Biochemist: The target is 3-hydroxybutyryl-CoA dehydrogenase from Bacteroidota, possibly just one domain of it: MDSEHAFAKADPVKSPELIKEIQDRVLIMLINEAADALFLNIATAQGIDSAMTKGVNYPKGLLAWANEKGIEWCVNGLDAMCDLYREDRYRCSPILRKMNAAGTKFSL

The starting design is a 78-residue minibinder: SPMARAEIIVDVLYEVKGAIKQHLAQLKRVLKKARKKGGKAAKLARVMEVMIRAFKEVIGDLDAFIPETIKEAEEASN

Modelled complex:
């Protein structure tokens, strides 16, 4: 079917765009897992992001990154990968889907 | 060509995987320290456990993507 709305087709000629696509895939997967931690009520959004910035020296927390990129960008990316690869690991977290539908962001 | 493009993709995949593995090692060190402290560090330990699992999942995805990339290029090249 039409996969051009998803990440199904990389720009095959340009290395920088390909590198960005791979990095975005990794970022979205990490964001999805951080969102699952909220869904499972393991920690607050601020607690998760502080653990990454203060504990692991990330320049930015994963949930803050999701807010900056846009929740819809995260959901669309996960849905595109799930549609293309039919793998459960790309299944969008319920909390991200709920937030996208409500037009909300993580409270940090 | 398909094989030349695949070589570039595989090189990038290995580079990203290396960075993720370095971060995973750091997460494990933070988890170990948090477990030794106990008490107020318990929430940090639980977050680290979740994130370690997430990084391992990403590594697994990258590991699967490498042979898929080569296979697709070989099929495109006949």
């Amino acid at each position: 079917m039409d996969s051009e709305h998803a990440f199904a087709k990389a720009d095959p000629v340009k290395s920088p765009e390909l590198i960005k696509e791979i990095q975005d895939r990794v970022l979205i997967m990490l964001i999805n897992e951080a969102a699952d931690a909220l869904f499972l009520n393991i920690a607050t959004a601020q607690g998760i992001d502080s653990a990454m910035t203060k504990g692991v020296n990330y320049p930015k927390g994963l949930l803050a990154w999701a807010n900056e990129k846009g929740i819809e960008w995260c959901v669309n990316g996960l849905d595109a990968m799930c549609d293309l690869y039919r793998e459960d690991r790309y299944r969008c977290s319920p909390i991200l889907r709920k937030m996208n539908a409500a037009g909300t962001k993580f409270s940090l | 060509s398909p094989m030349a493009r695949a070589e570039i993709i595989v090189d990038v995949l290995y580079e990203v995987k290396g960075a993720i593995k370095q971060h995973l090692a750091q997460l494990k060190r933070v988890l170990k320290k948090a477990r030794k402290k106990g008490g107020k560090a318990a929430k940090l330990a639980r977050v680290m456990e979740v994130m370690i699992r997430a990084f391992k999942e990403v590594i697994g995805d990258l590991d699967a993507f490498i042979p898929e990339t080569i296979k697709e290029a070989e099929e495109a090249s006949n």

What does the site look like?

Structural biologist: It is mostly helical. Binder helix 1 runs along the target's Leu18, Ile19, Ile22 and Val26 toward Val56 and Tyr58. Helix 2 covers the target's Met29, Leu30, Ile48, Ala51 and Met52 and reaches its Arg25 and Arg89. These structures and every effect on binding are computed, so treat them as plausible guesses rather than measurements.

Biochemist: With the starting design as the parent sequence, what does V16W do?

Structural biologist: Binder Val16, on helix 1, only grazes target Ile22 and Val26. With tryptophan, the modelled interaction gets much weaker, and the binder cannot be placed reliably. The large ring probably has no room between the helices.

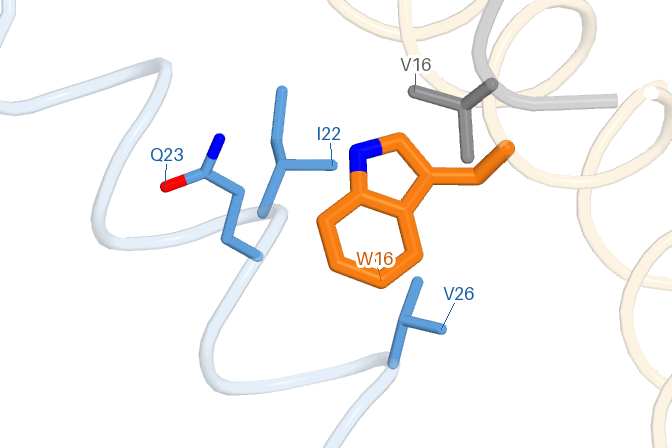
V16W beside target Ile22, Gln23 and Val26, with the old side chain gray, the new one orange and target residues blue. Dashes in these pictures mark polar contacts in a single prediction; the discussion ignores those that don't recur across predictions.

Biochemist: What about Q26L, farther along that helix?

Structural biologist: Binder Gln26 rests against target Val56. The modelled interface deteriorates with this swap. Leucine still meets Val56, but contacts shift elsewhere, and binder Asp61 loses its salt bridge to target Arg25. A polar side chain may suit this spot better, though the local contacts don't show why.

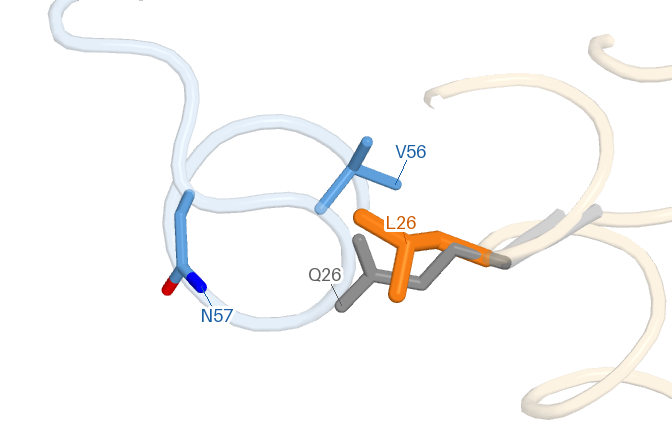
Q26L with target Val56 and Asn57.

Biochemist: And I8L?

Structural biologist: Binder Ile8, early in helix 1, brushes target Ser15 and Leu18. The modelled interaction stays about the same, so the swap is not kept. Leucine lies against target Pro12, Val13 and Leu18, but extra contact at this edge seems to count for little.

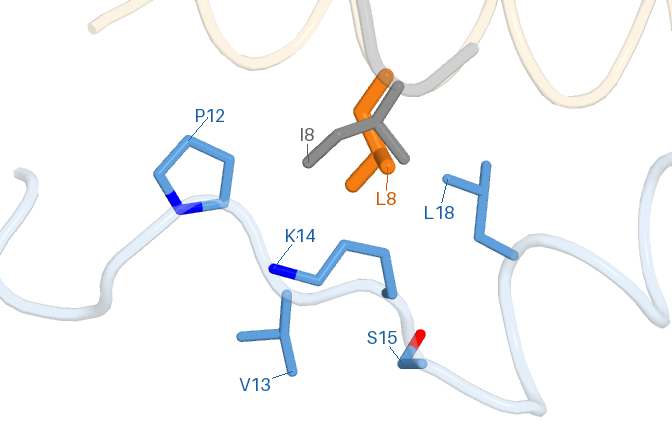
I8L with target Pro12, Val13, Lys14, Ser15 and Leu18.

Biochemist: How does A54E fare, on helix 2?

Structural biologist: Binder Ala54 sits against target Glu33. Here the modelled interface deteriorates sharply, leaving no dependable arrangement of the complex. Glutamate likely crowds a tight space while bringing two negative charges together.

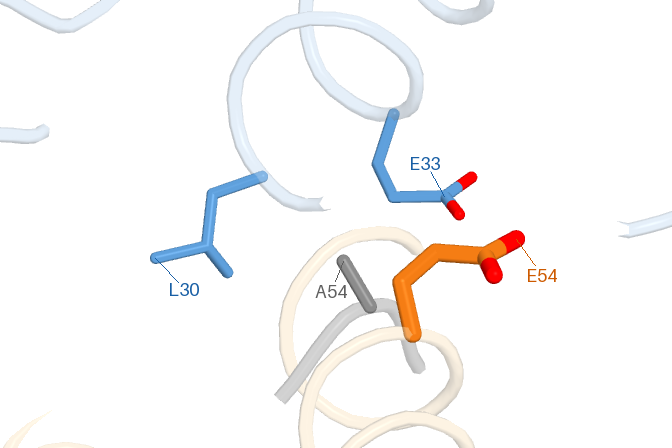
A54E with target Leu30 and Glu33.

Biochemist: What happens with L62K?

Structural biologist: Binder Leu62, also on helix 2, makes only light contact with target Val26. Lysine makes the modelled interaction far weaker, and the binder's position becomes uncertain. Presumably the charge is costly beside a nonpolar surface, and leucine may also support the binder's own core.

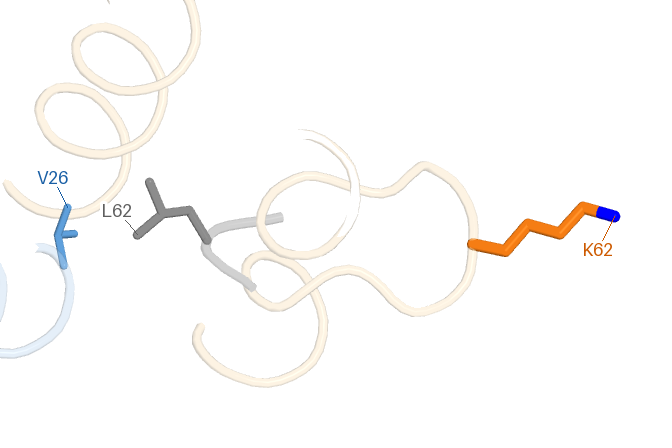
L62K laid onto the parent sequence's pose, beside target Val26.

Biochemist: And R46F?

Structural biologist: Binder Arg46, on helix 2, just reaches Ile42 in a target loop. The modelled interaction gets weaker. Phenylalanine makes no more of Ile42 than arginine does, while binder Asp61 loses its polar links to target Arg25 and Tyr90. The swap seems to expose a greasy ring without any packing in return.

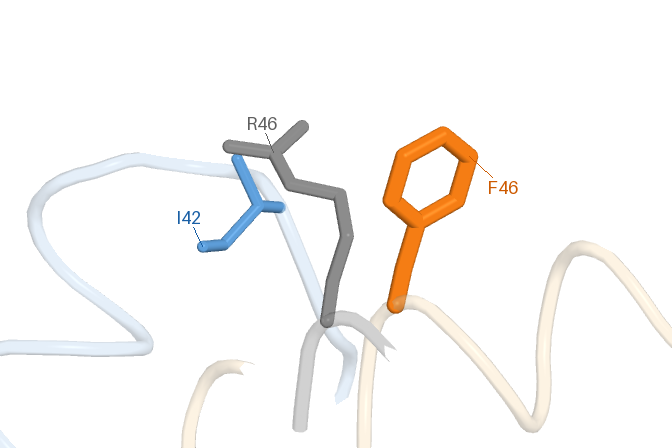
R46F with target Ile42.

Biochemist: What does the charge reversal K43E do?

Structural biologist: Binder Lys43, near the start of helix 2, has no consistent partner on the target. With glutamate, the modelled interface improves greatly, and this design becomes the parent sequence. Glu43 nestles against target Ala43 and hydrogen-bonds to Thr44, including its backbone. Binder Arg46 now bonds to the backbone of target Ile42, and binder Val50 meets target Ala37 and Ile42, although some packing is lost elsewhere. The carboxylate probably accepts hydrogen bonds from the loop and pins down this end of the helix.

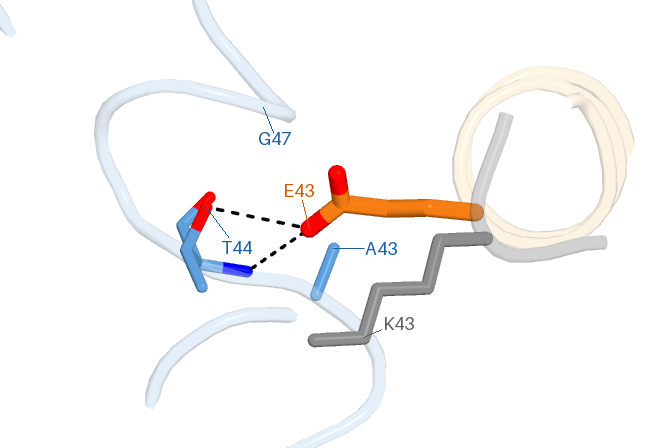
K43E with target Ala43, Thr44 and Gly47.

Biochemist: On that background, how about M51R?

Structural biologist: Binder Met51 reaches from helix 2 in among target Leu30, Met52 and Leu62. The modelled interaction becomes much weaker, with no trustworthy placement of the binder. Arginine is also long and flexible, but burying its charge in this hydrophobic pocket is likely too expensive.

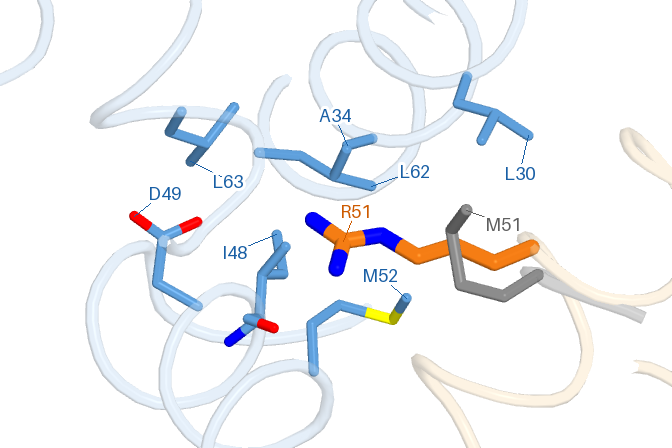
M51R laid onto the parent sequence's pose, among target residues including Leu30, Ile48, Met52 and Leu62.

Biochemist: And V12I?

Structural biologist: Binder Val12, on helix 1, leans on target Ile19 and Ile22. The modelled interaction gets stronger, so V12I joins K43E in the parent sequence. Isoleucine keeps both contacts and adds target Leu18. Its extra carbon plausibly fills a gap while preserving valine's branched shape.

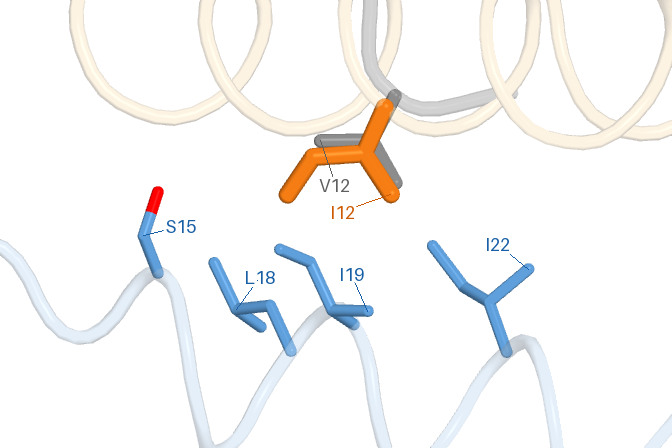
V12I with target Ser15, Leu18, Ile19 and Ile22.

Biochemist: What comes of E43H?

Structural biologist: Binder Glu43 touches target Ala43 and hydrogen-bonds to Thr44. Histidine makes the modelled interface deteriorate badly. It still touches Ala43, but the Thr44 bonds vanish, as does the bond from binder Arg46 to target Ile42. This suggests that glutamate's own hydrogen bonds matter, beyond simply removing lysine's charge.

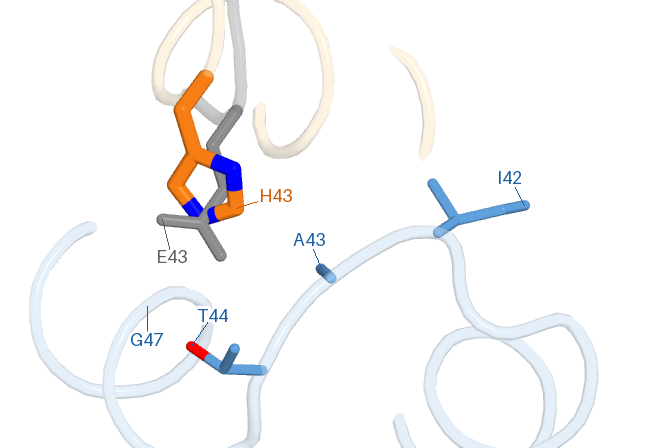
E43H with target Ile42, Ala43, Thr44 and Gly47.

Biochemist: How does V58L compare?

Structural biologist: Binder Val58, on helix 2, fits against target Val26, Met29 and Leu30. The modelled interaction gets weaker. Leucine has the same partners, but binder Asp61 loses its contacts with target Arg25, Met29 and Tyr90. The longer side chain may nudge the next helical turn out of position.

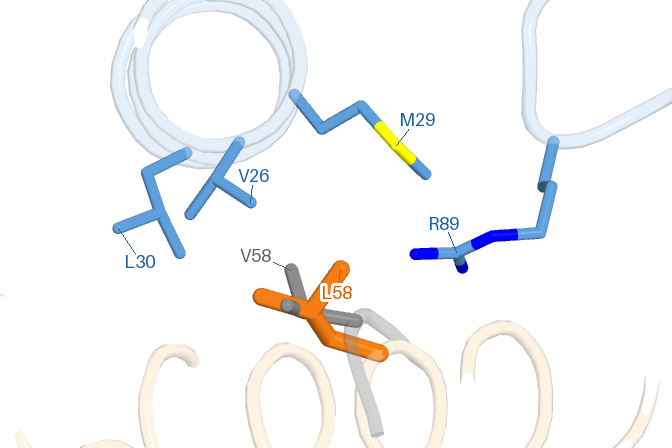
V58L with target Val26, Met29, Leu30 and Arg89.

Biochemist: And F55L, a turn away?

Structural biologist: In the parent sequence, binder Phe55 presses on target Leu30. With leucine, the modelled interface deteriorates. That contact survives, but binder Val58 parts from Leu30, and the salt bridge from binder Asp61 to target Arg25 goes. The ring's bulk probably keeps the neighbouring packing in place.

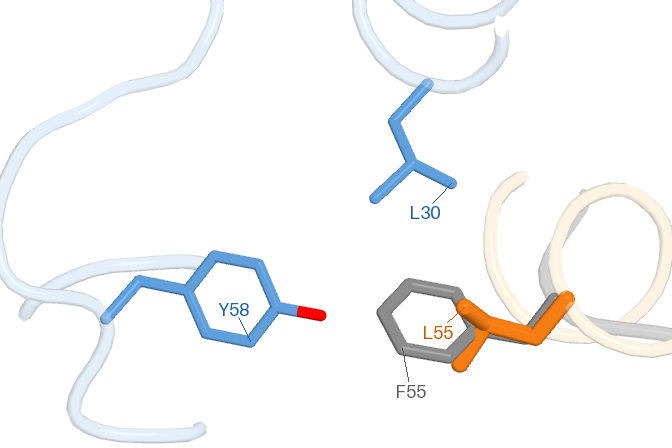
F55L with target Leu30 and Tyr58.

Biochemist: What about V47R?

Structural biologist: Binder Val47, on helix 2, lies against target Ile48 and Ala51. The modelled interaction gets far weaker, and no convincing complex emerges. A long, charged side chain likely cannot fit this close, nonpolar contact.

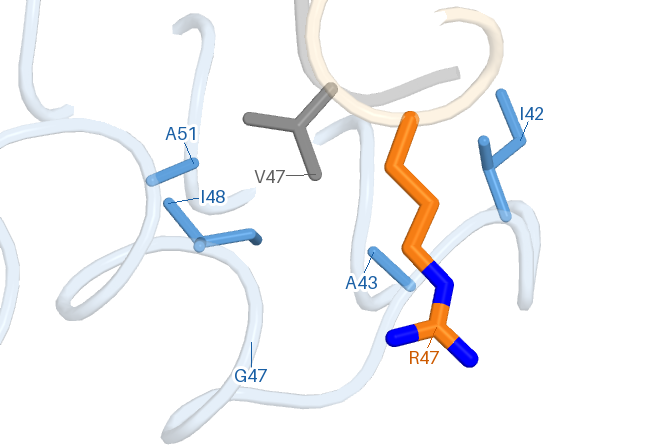
V47R with target Ile42, Ala43, Gly47, Ile48 and Ala51.

Biochemist: Back on helix 1, what does L13F do?

Structural biologist: Binder Leu13 contacts target Ile22. In this design the modelled interface deteriorates. Phenylalanine keeps that contact and some packing appears elsewhere, but binder Asp61 again loses its salt bridge to target Arg25. Added bulk may disturb how the helices settle near that arginine.

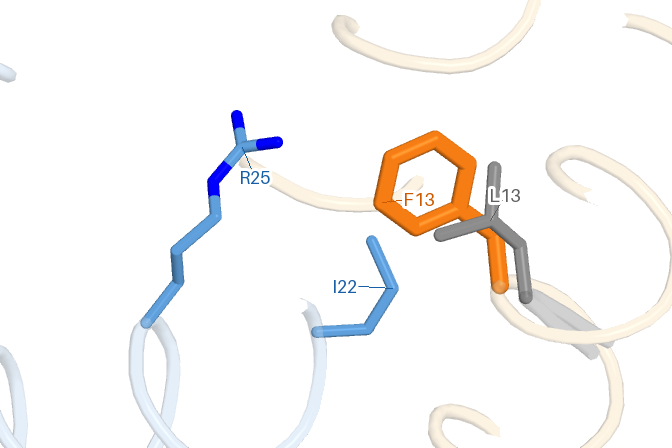
L13F with target Ile22 and Arg25.

Biochemist: And F55V?

Structural biologist: This replaces the binder ring that rests on target Leu30, and the modelled interaction gets weaker. Valine hardly reaches Leu30, and binder Val58 loses hold of it too. As with leucine, a smaller hydrophobic residue apparently leaves the space underfilled.

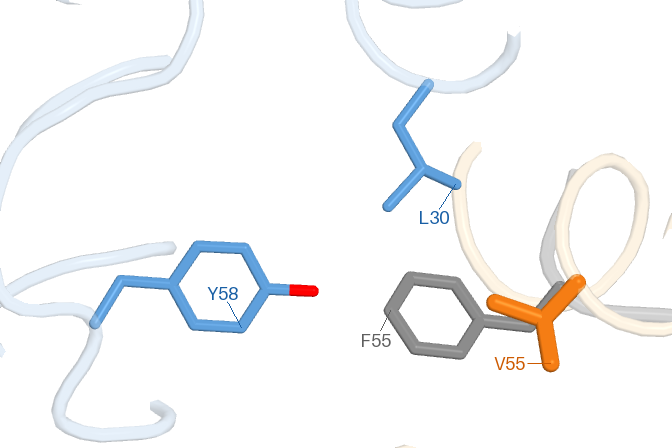
F55V with target Leu30 and Tyr58.

Biochemist: How does V47Y turn out?

Structural biologist: Binder Val47 has target Ile48 and Ala51 as its partners. With tyrosine, the modelled interface deteriorates severely. Tyr47 keeps both, adds target Ala43 and Gly47, and hydrogen-bonds to Thr44, but binder Glu43 loses its whole grip on that loop. Tyrosine seems to displace a more valuable partner. Together with arginine, it argues for a compact residue here.

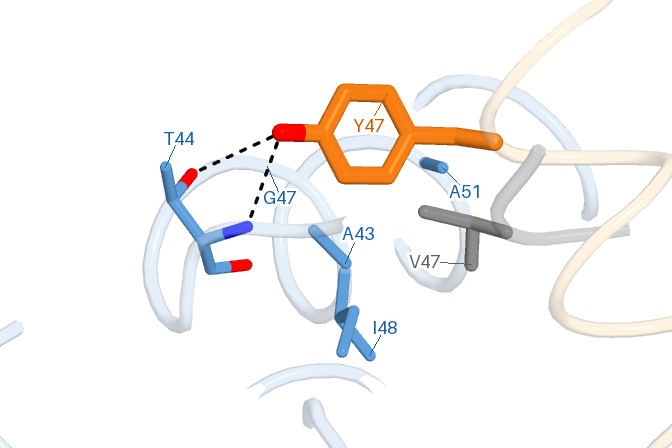
V47Y with target Ala43, Thr44, Gly47, Ile48 and Ala51.

Biochemist: What about L13T?

Structural biologist: Binder Leu13 lies against target Ile22. Threonine makes the modelled interaction stronger, and the swap enters the parent sequence. Thr13 only skims Ile22, but binder Ile20 now meets target Val26, binder Asp61 settles against target Arg25, and binder Glu57 trades its closeness to the like-charged target Glu33 for a salt bridge with Arg89. Given the opposite result with phenylalanine, less bulk here probably lets the rest of the binder seat better.

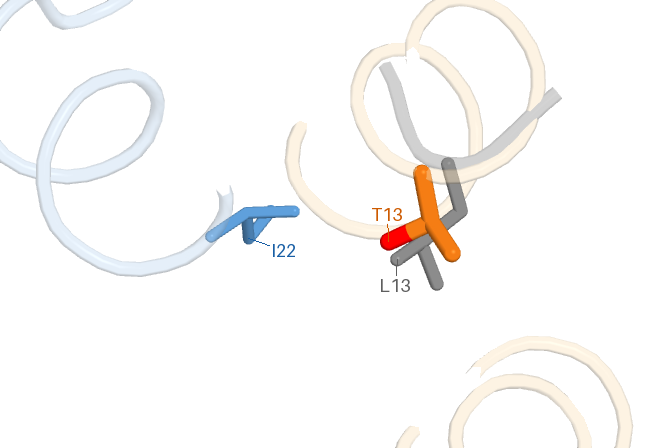
L13T with target Ile22.

Biochemist: And I8A?

Structural biologist: Binder Ile8 now touches target Lys14. The modelled interaction is essentially unchanged, and the parent sequence keeps isoleucine. Alanine has no lasting target contact, and binder Arg5 leaves target Leu18. As with leucine here, these peripheral contacts appear to matter little.

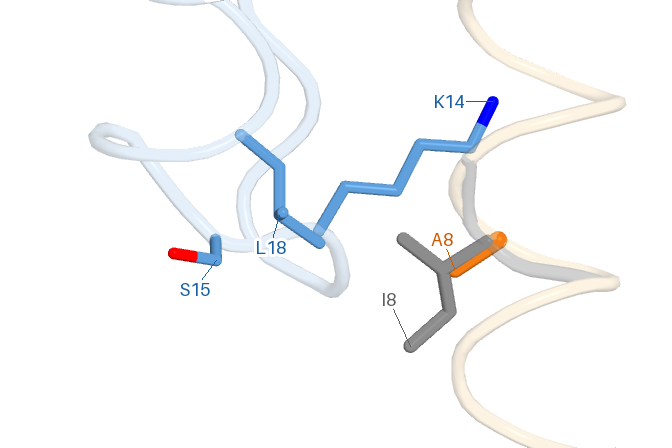
I8A with target Lys14, Ser15 and Leu18.

Biochemist: What does A64T do?

Structural biologist: Binder Ala64, late in helix 2, is only just within reach of target Arg89. The modelled interface stays much as it is, so the swap is not carried forward. Threonine's contact is equally faint, probably because the position lies on the rim.

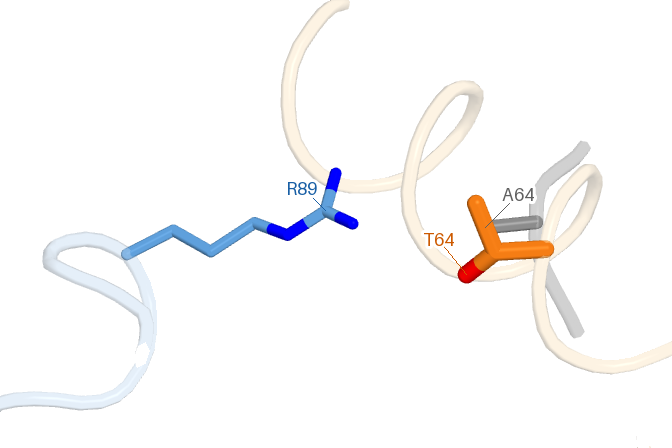
A64T with target Arg89.

Biochemist: Which design comes out best overall?

Structural biologist: V12I/L13T/K43E, whose modelled interaction is far stronger than the starting design's and whose interface is predicted with confidence. Its sequence is: SPMARAEIIVDITYEVKGAIKQHLAQLKRVLKKARKKGGKAAELARVMEVMIRAFKEVIGDLDAFIPETIKEAEEASN

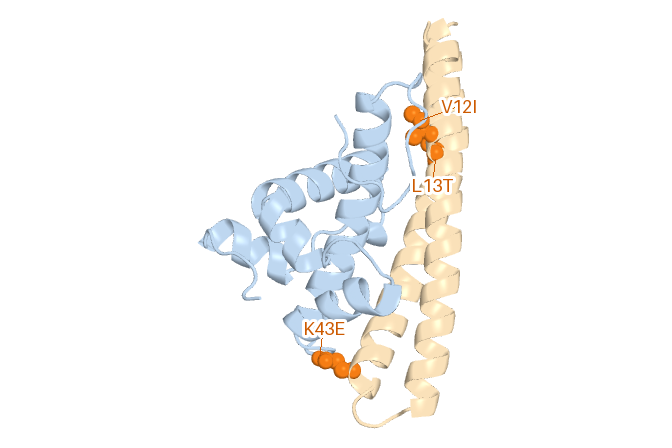
The whole V12I/L13T/K43E complex, with the target pale blue, the binder pale orange and the side chains that differ from the start as orange spheres.

Biochemist: So what does this target want from a binder?

Structural biologist: The predictions favor a closely fitted hydrophobic strip on helix 2, with a polar anchor at each end. The strip has compact Val47 on target Ile48 and Ala51, Met51 in the pocket of target Leu30, Met52 and Leu62, and a large aromatic Phe55 and modest Val58 around target Leu30. One anchor is binder Glu43, hydrogen-bonded to target Thr44. The other appears to be binder Asp61, paired with target Arg25 and Tyr90. It is never swapped itself, but its salt bridge disappears in several designs predicted to be weaker.

On helix 1, they favor isoleucine at 12 against target Leu18, Ile19 and Ile22, a smallish residue such as threonine at 13, and glutamine over leucine at 26. Binder positions 8 and 64 tolerate the swaps tried. The predictions disfavor positive charge at binder positions 47, 51 and 62, an acid at 54 facing target Glu33, and aromatic rings at 13, 16, 46 and 47. Above all, they favor added packing only where it leaves the polar anchors intact.